Target, a DUF4926 domain-containing protein from Cyanobacteriota: MIKPELFDLVELLINLPEAKQFVGSQGTIVECFDNGKYEVEFSNEEGETIALCTLSEKEFIVVWQAKTKTWLSVSERL

Starting antibody Fv: VH: EVQLEQSGAELMKPGASVKISCKATGYSFSNYYIEWIKQRPGHSLEWIGEILISKGLAYYNEKVKGKVTFTADASSNTAYMQLSSLTSEDSAVYYCARDTRVFDYWGQGTTLTVSS VL: DIELTQSPATLSVTPGDSVSLSCRASQSVQSFLHWYQQKSHESPRLLIKYASTLMSGIPSRFSGSGSGTDFTLSINSVETEDFGVYFCQQDNSTPYTFGGGTKLDIK

Predicted structure:
């Protein structure tokens, strides 16, 4: 598993109906907390924030690493 | 509306194995973690672990390592918990609950009695 | 493991009394602390999430406060339907843990 870091792009593994975000939705990590939770921002096509969700590592996978500017392969994401 | 229906009470002998089911009805059941929780009579609740039905991702409390196995059948919206090598300490009510970052819906509980 | 200590173990009150139930964590759980009610022979019911957010359908006489290690569940003017056991639970980190419970009894 890739350790999530600030500004990484992540993809949901669960539904979050209260935030109108569903499995496959992608967001950006905007804060990393000390307890292994992450604040994830979901945006519309104009870049406007449509949801901010506090998620644990088990609830998403990293799909793009900000520090390396690389997309992760399927095997690296799971 | 979300409902979690668990299988019925079990009376088992020490050393046996048992499989408890938790069937969900409602939308998008497979895209949530299902939590399993143990409650012995007169005791607090103990978290056993969780499974994401759609991916088969299971996480266990280390205290139950080797005792418990989670499985799921996404086509029937059913999660399963198998307990092996039963002892009297496994006698409890077992709950399943839906995790939406909180445990918002709980099954009715399954009573397991292990007696010699 | 994060240990949650609830006090008192039992609280005997008359309907109409106001009460406060304590939950103390062995280390900070920030605001990842939730409260449940369990009546006899029933499954738990979620009352309050994230220390202070009242769940839909829960009467406004229930409230929660605290952060870090010290948390309080308050019931203003207890009603007869409120008797039962109250548990706190943390999901700051795994394993998720519950407090030992506070039994709210009629006096």
């Amino acid at each position: 598993m890739i350790k999530p870091e600030l500004f990484d792009l992540v993809e949901l593994l669960i539904n979050l109906p209260e935030a109108k975000q569903f499995v496959g939705s992608q967001g950006t990590i905007v804060e990393c907390f000390d307890n292994g939770k992450y604040e994830v921002e979901f945006s519309n096509e104009e870049g406007e924030t449509i949801a901010l969700c506090t998620l644990s590592e088990k609830e998403f996978i990293v799909v793009w690493q900000a520090k390396t500017k690389t997309w992760l392969s399927v095997s690296e994401r799971l | 509306e979300v409902q979690l229906e668990q299988s019925g009470a079990e009376l088992m002998k020490p050393g046996a194995s048992v499989k408890i089911s938790c069937k969900a009805t409602g939308y998008s059941f497979s895209n949530y973690y299902i939590e399993w929780i143990k409650q012995r009579p007169g005791h607090s609740l103990e978290w056993i672990g969780e499974i994401l039905i759609s991916k088969g991702l299971a996480y266990y409390n280390e205290k139950v390592k080797g005792k418990v196995t989670f499985t799921a059948d996404a086509s029937s919206n059913t999660a399963y918990m198998q307990l092996s090598s039963l002892t009297s300490e496994d006698s409890a009510v077992y709950y399943c609950a839906r995790d939406t970052r909180v445990f918002d819906y709980w099954g009715q509980g399954t009573t397991l009695t292990v007696s010699s | 493991d994060i240990e949650l200590t609830q006090s008192p173990a039992t609280l005997s009150v008359t309907p109409g009394d106001s009460v406060s139930l304590s939950c103390r964590a062995s280390q900070s759980v920030q605001s990842f602390l939730h409260w449940y009610q369990q009546k006899s022979h029933e499954s738990p019911r979620l009352l309050i999430k994230y220390a202070s957010t009242l769940m839909s359908g829960i009467p406004s006489r229930f409230s929660g406060s605290g952060s870090g290690t010290d948390f309080t569940l308050s019931i203003n003017s207890v009603e007869t339907e409120d008797f039962g056991v109250y548990f706190c639970q943390q999901d700051n980190s795994t394993p998720y843990t519950f407090g030992g419970g506070t039994k709210l009894d009629i006096k």

The site spans the target's Leu13 to Leu16 loop, loop residues Val23 and Asn35, strand residues Lys37, Thr54 and Leu55, and helical Pro17, Glu18, Lys58 and Glu59. Antibody residues are labelled VH or VL and numbered sequentially along each chain; unlabelled residues are the target's. Every structure and outcome here is computed, not measured. Each mutant is compared with the parent, the best design so far.

## Mutant 1: VH 58 and VL 94

Problem: Neither VH Ala58 (CDR-H2) nor VL Thr94 (CDR-L3) steadily touches the target. Assume VH p.Ala58Lys + VL p.Thr94Asp is introduced. Is binding predicted to drop?

Solution: No, it is predicted to rise, and this becomes the parent. VL Asp94 forms a salt bridge with the target's Lys58, while the new VH lysine stays out of contact and VL Asn92 loses its backbone hydrogen bond to Asn35. The charge pair is the likelier cause, though neither substitution is tested alone.

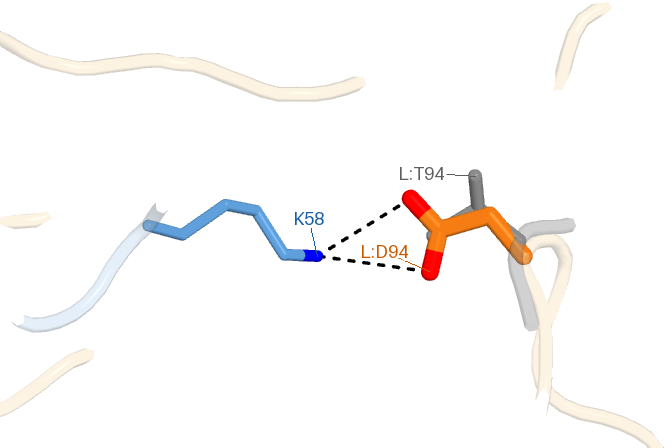
VL p.Thr94Asp beside Lys58, with the old side chain gray, the new one orange and the target blue. Each close-up shows one of several predicted models, with close polar atoms joined by dashes; the text follows the consensus of the predictions, so the two can differ.

## Mutant 2: VH 101

Problem: VH Arg101 (CDR-H3) lies against Leu16, Cys53 and Leu55 and hydrogen-bonds to the Thr54 backbone. In what direction, if any, would VH p.Arg101Gln move predicted binding?

Solution: Sharply upward, giving a new parent. Glutamine keeps the Leu16 and Thr54 contacts, gives up Cys53 and Leu55, and hydrogen-bonds to Glu59. A neutral amide probably suits this partly greasy spot better than a bulky charge.

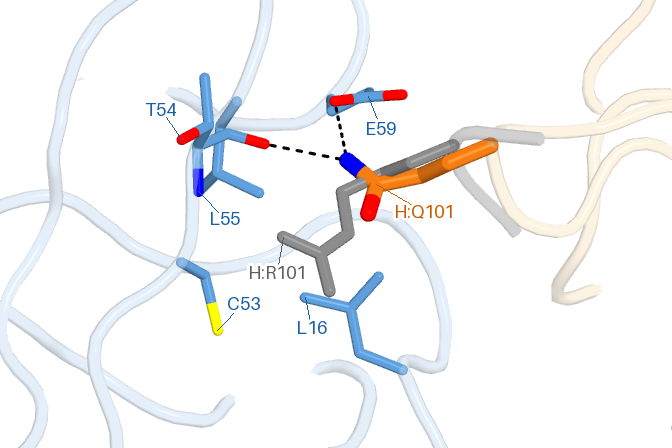
VH p.Arg101Gln with Leu16, Cys53, Thr54, Leu55 and Glu59.

## Mutant 3: VH 57 and 59

Problem: In CDR-H2, VH Leu57 grazes Leu13 and Lys58, and VH Tyr59 rests on Lys58. Would VH p.Leu57Glu + VH p.Tyr59His make a stronger or weaker candidate?

Solution: Much weaker, by prediction. Histidine still meets Lys58, but glutamate finds no partner. VH Leu52 and VH Lys55 lose Leu13, VH Gln101 loses Glu59, and VH Asp99 and VH Asp104 approach the like-charged Glu59 and Glu18. A charge beside Leu13 may unsettle the wider fit.

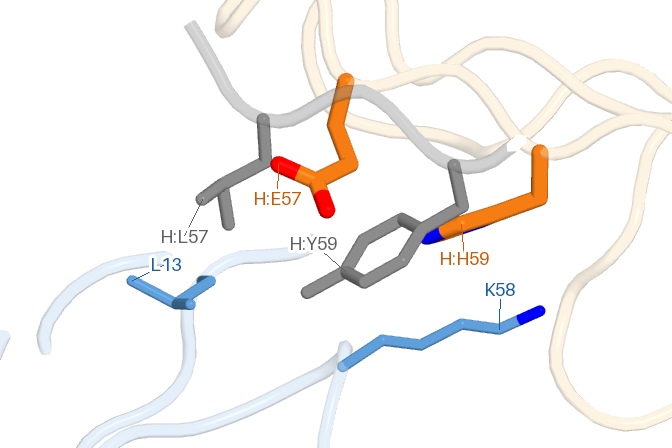
VH p.Leu57Glu + VH p.Tyr59His with Leu13 and Lys58.

## Mutant 4: VH 57 and VL 92

Problem: VH Leu57 skims Leu13 and Lys58, while VL Asn92 (CDR-L3) touches and hydrogen-bonds to Asn35. Does VH p.Leu57Pro + VL p.Asn92Arg enhance predicted binding?

Solution: No, it greatly reduces it. Arginine reaches Asn35 without the hydrogen bond, proline makes no lasting contact, and VH Lys55 loses Leu13. The missing bond or a proline-distorted loop could be responsible.

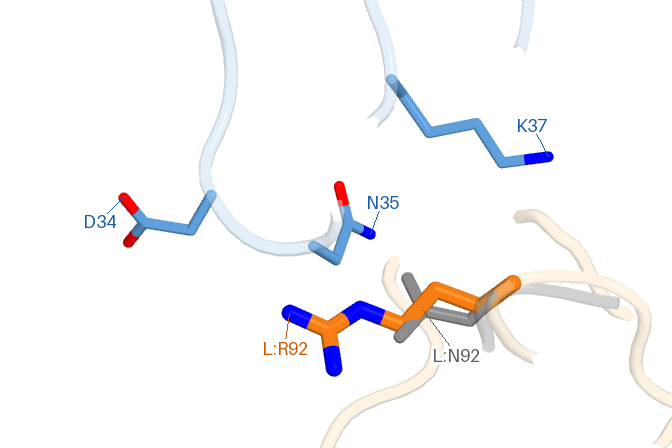
VL p.Asn92Arg with Asp34, Asn35 and Lys37.

## Mutant 5: VL 52

Problem: VL Ser52 (CDR-L2) has no regular partner on the target. Predict the effect of VL p.Ser52Thr on complex formation.

Solution: It is predicted to be about unchanged, so the parent stays. Threonine also sits clear of the target, where an extra methyl group presumably matters little.

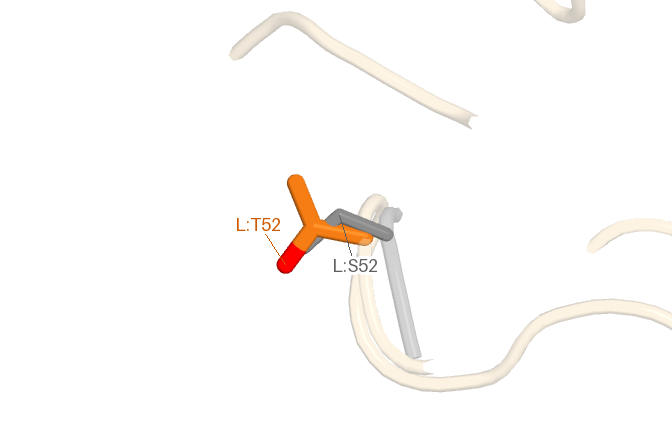
VL p.Ser52Thr, with no target residue near enough to draw.

## Mutant 6: VL 94 and 96

Problem: In CDR-L3, VL Asp94 pairs with Lys58, which VL Tyr96 only brushes. Assume VL p.Asp94Thr + VL p.Tyr96Trp is introduced. Is binding predicted to drop?

Solution: Yes, it is predicted to drop steeply. The salt bridge disappears and tryptophan adds no closer contact, although VL Asn92 regains its backbone bond to Asn35. Together with mutant 1, this suggests the aspartate matters, but the larger ring may share the blame.

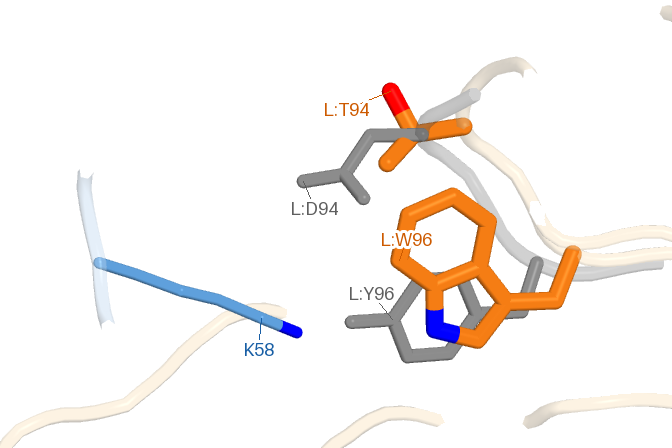
VL p.Asp94Thr + VL p.Tyr96Trp beside Lys58.

## Mutant 7: VH 53 and 55

Problem: In CDR-H2, VH Ile53 stays off the target and VH Lys55 leans on Leu13. Which way, if any, would VH p.Ile53Pro + VH p.Lys55Tyr move predicted binding?

Solution: Upward, and both substitutions enter the parent. Tyrosine takes over the Leu13 contact, and proline remains out of reach. An aromatic ring may cover leucine better, or proline may stiffen the loop; their contributions cannot be separated.

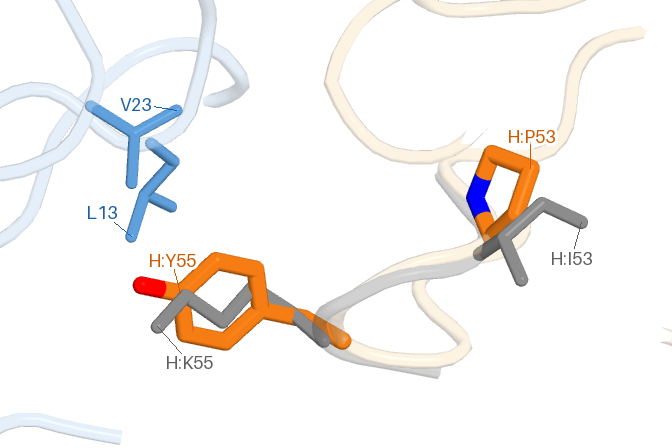
VH p.Ile53Pro + VH p.Lys55Tyr with Leu13 and Val23.

## Mutant 8: VH 52 and 101

Problem: VH Leu52 (CDR-H2) nestles against Leu13 and Ile14, while VH Gln101 engages Leu16, Thr54 and Glu59. Would VH p.Leu52Arg + VH p.Gln101Thr make a stronger or weaker candidate?

Solution: Far weaker, the prediction says. The complex has no reliable modelled arrangement, so new contacts cannot be read. Plausibly arginine suits the hydrophobic patch poorly and threonine is too short to replace glutamine.

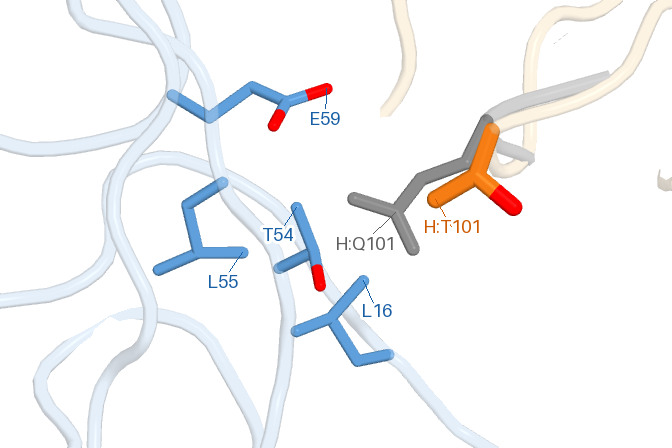
VH p.Gln101Thr laid onto the parent's pose, with Leu16, Thr54, Leu55 and Glu59.

## Mutant 9: VH 101 and VL 92

Problem: VH Gln101 links Leu16, Thr54 and Glu59, and the VL Asn92 side chain hydrogen-bonds to Asn35. Does VH p.Gln101Asn + VL p.Asn92Tyr enhance predicted binding?

Solution: No, it lowers it markedly. Asparagine, one carbon shorter, holds the Thr54 backbone but misses Leu16 and Glu59, suggesting that reach matters. Tyrosine touches Asn35 but bonds only through its backbone, and VH Glu50 fits less closely against Lys58.

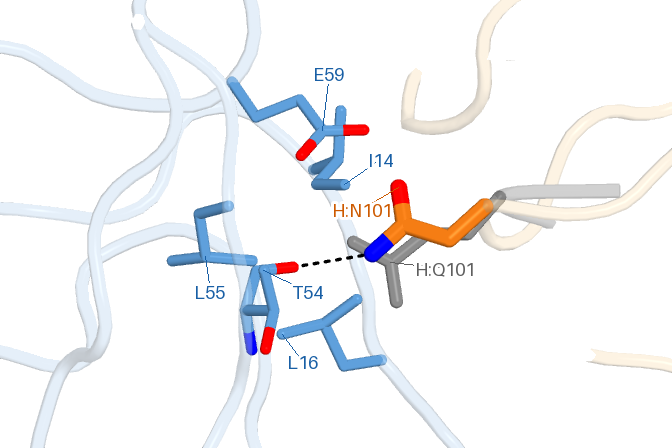
VH p.Gln101Asn with Ile14, Leu16, Thr54, Leu55 and Glu59.

## Mutant 10: VH 32 and VL 30

Problem: VH Tyr32 (CDR-H1) lies across Asn15 and Pro17, and VL Gln30 (CDR-L1) just reaches Asn35. Predict the effect of VH p.Tyr32Lys + VL p.Gln30His on complex formation.

Solution: It is predicted to be strongly disfavoured. Histidine settles against Asn35 and hydrogen-bonds to Asp34, but lysine loses Pro17 and only grazes Asn15. Aromatic rings stack well on proline, and that loss probably outweighs the gains.

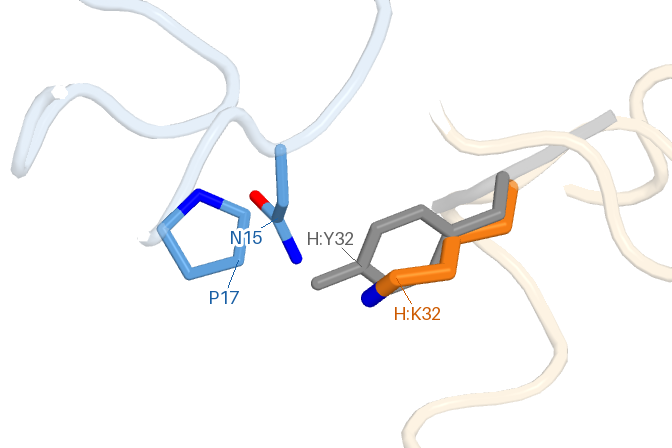
VH p.Tyr32Lys with Asn15 and Pro17.

## Mutant 11: VH 55 and 101

Problem: VH Tyr55 covers Leu13, and VH Gln101 contacts Leu16, Thr54 and Glu59. Assume VH p.Tyr55Arg + VH p.Gln101Gly is introduced. Is binding predicted to drop?

Solution: Yes, a large drop is predicted. Arginine only skims Leu13 and Leu78, and glycine keeps just a faint touch on Glu59. VH Leu52 loses Leu13, the VL Asp94 salt bridge breaks, and VH Asp99 nears Glu59. Weakening both spots seems to loosen the interface broadly.

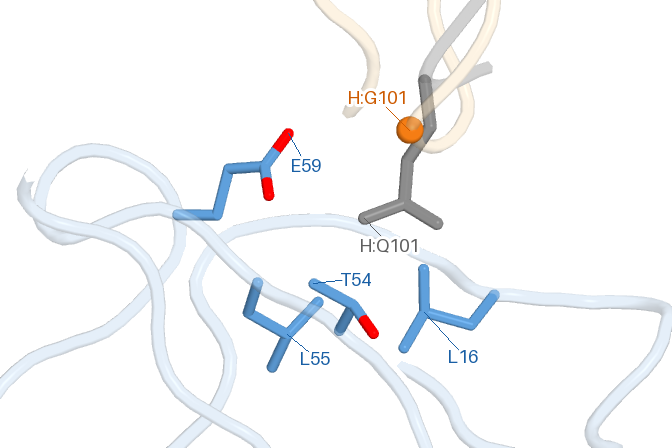
VH p.Gln101Gly with Leu16, Thr54, Leu55 and Glu59.

## Mutant 12: VH 32 and 33

Problem: VH Tyr32 covers Asn15 and Pro17. Its neighbour VH Tyr33 contacts Ile14 and Lys58, hydrogen-bonding to the latter's backbone. Where would VH p.Tyr32Phe + VH p.Tyr33Arg move predicted binding?

Solution: Downward. Phenylalanine preserves the old contacts, which points suspicion at arginine. It gains a salt bridge with Glu59, but gives up Ile14 and the backbone bond and brings positive charge close to Lys58.

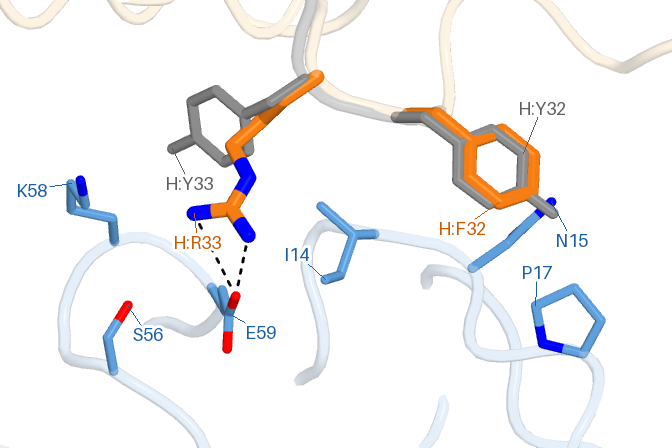
VH p.Tyr32Phe + VH p.Tyr33Arg with Ile14, Asn15, Pro17, Lys58 and Glu59.

## Mutant 13: VH 31 and 57

Problem: VH Asn31 (CDR-H1) touches Asn15 and Val23, with a backbone-to-backbone hydrogen bond to Asn15. VH Leu57 sits at the edge of Leu13 and Lys58. Would VH p.Asn31His + VH p.Leu57Tyr be stronger or weaker?

Solution: Weaker, as modelled. Histidine keeps the same contacts, and tyrosine gains Leu13 as VH Leu52 loses it. The ring may displace a better partner, but the contacts do not clearly explain the decline.

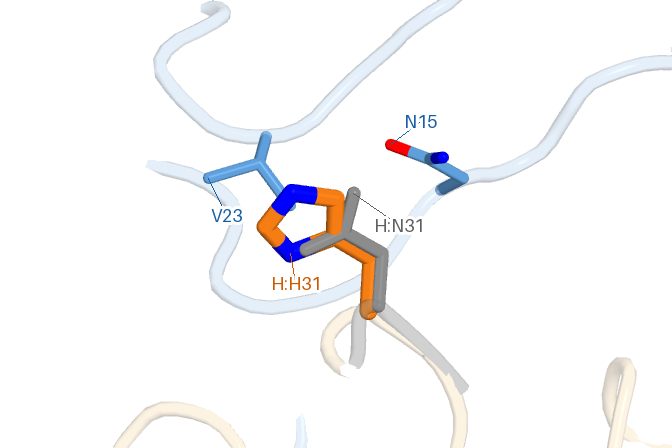
VH p.Asn31His with Asn15 and Val23.

## Mutant 14: VH 32

Problem: The VH Tyr32 ring rests on Asn15 and Pro17. Does VH p.Tyr32Arg enhance predicted binding?

Solution: No, it cuts it sharply. Arginine only brushes Asn15, Pro17 and Glu18. VH Gln101 trades Leu16 and Thr54 for Lys37, and VL Lys49 loses its salt bridge to Glu18, though VL Asp91 gains one to Lys37. Since this substitution comes alone, it suggests the ring helps position the whole interface.

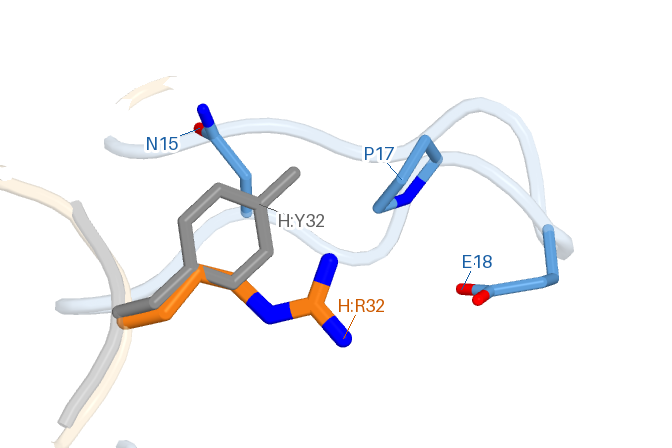
VH p.Tyr32Arg with Asn15, Pro17 and Glu18.

## Mutant 15: VH 32 and VL 49

Problem: VH Tyr32 meets Asn15 and Pro17, and framework residue VL Lys49 forms a salt bridge with Glu18. Predict the effect of VH p.Tyr32Ser + VL p.Lys49Phe on complex formation.

Solution: It is predicted to be heavily disfavoured. Neither replacement holds onto the target. Serine is probably too small to cover Pro17, and phenylalanine has no charge to offer Glu18.

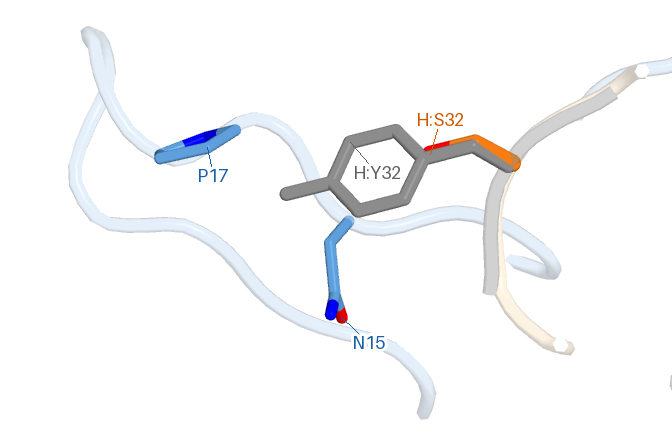
VH p.Tyr32Ser with Asn15 and Pro17.

## What the target wants

The best design is mutant 7, carrying VH p.Ile53Pro + VH p.Lys55Tyr + VH p.Ala58Lys + VH p.Gln101 in place of arginine, along with VL p.Thr94Asp. It is predicted to bind far better than the start, with a confidently modelled interface.

Final sequence: VH: EVQLEQSGAELMKPGASVKISCKATGYSFSNYYIEWIKQRPGHSLEWIGEILPSYGLKYYNEKVKGKVTFTADASSNTAYMQLSSLTSEDSAVYYCARDTQVFDYWGQGTTLTVSS VL: DIELTQSPATLSVTPGDSVSLSCRASQSVQSFLHWYQQKSHESPRLLIKYASTLMSGIPSRFSGSGSGTDFTLSINSVETEDFGVYFCQQDNSDPYTFGGGTKLDIK

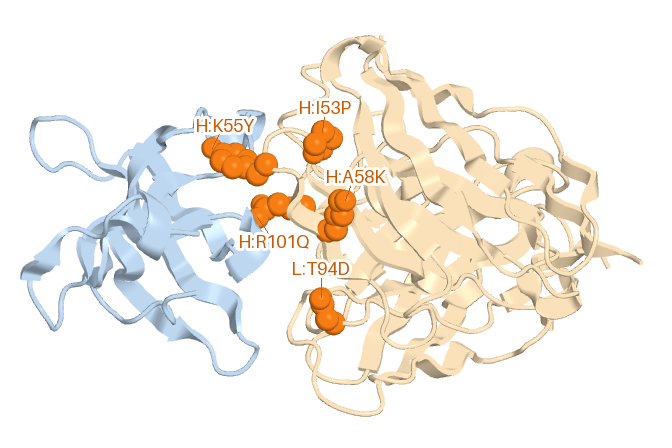
The final complex, with the target pale blue, the binder pale orange and side chains that differ from the start as orange spheres.

The clearest predicted preferences are glutamine at VH 101, neutral and long enough to span Leu16, Thr54 and Glu59, and an aromatic ring at VH 32 over Asn15 and Pro17.

Less directly, the predictions favor surrounding Lys58 with acids (VH Glu50, VL Asp94) and tyrosines (VH 33, VH 59, VL 96), and covering the Leu13 and Ile14 patch with VH Leu52 and VH Tyr55. They also favor keeping VL Asn92 on Asn35 and VL Lys49 opposite Glu18. VH Asn31 at Asn15, and VL Phe32 and VL Asp91 at Lys37, complete the modelled interface.

They disfavour shortening VH 101, removing the VH 32 ring, and placing charges against Leu13 or a positive one beside Lys58. A new hydrogen bond or salt bridge is not expected to help when it costs an established fit.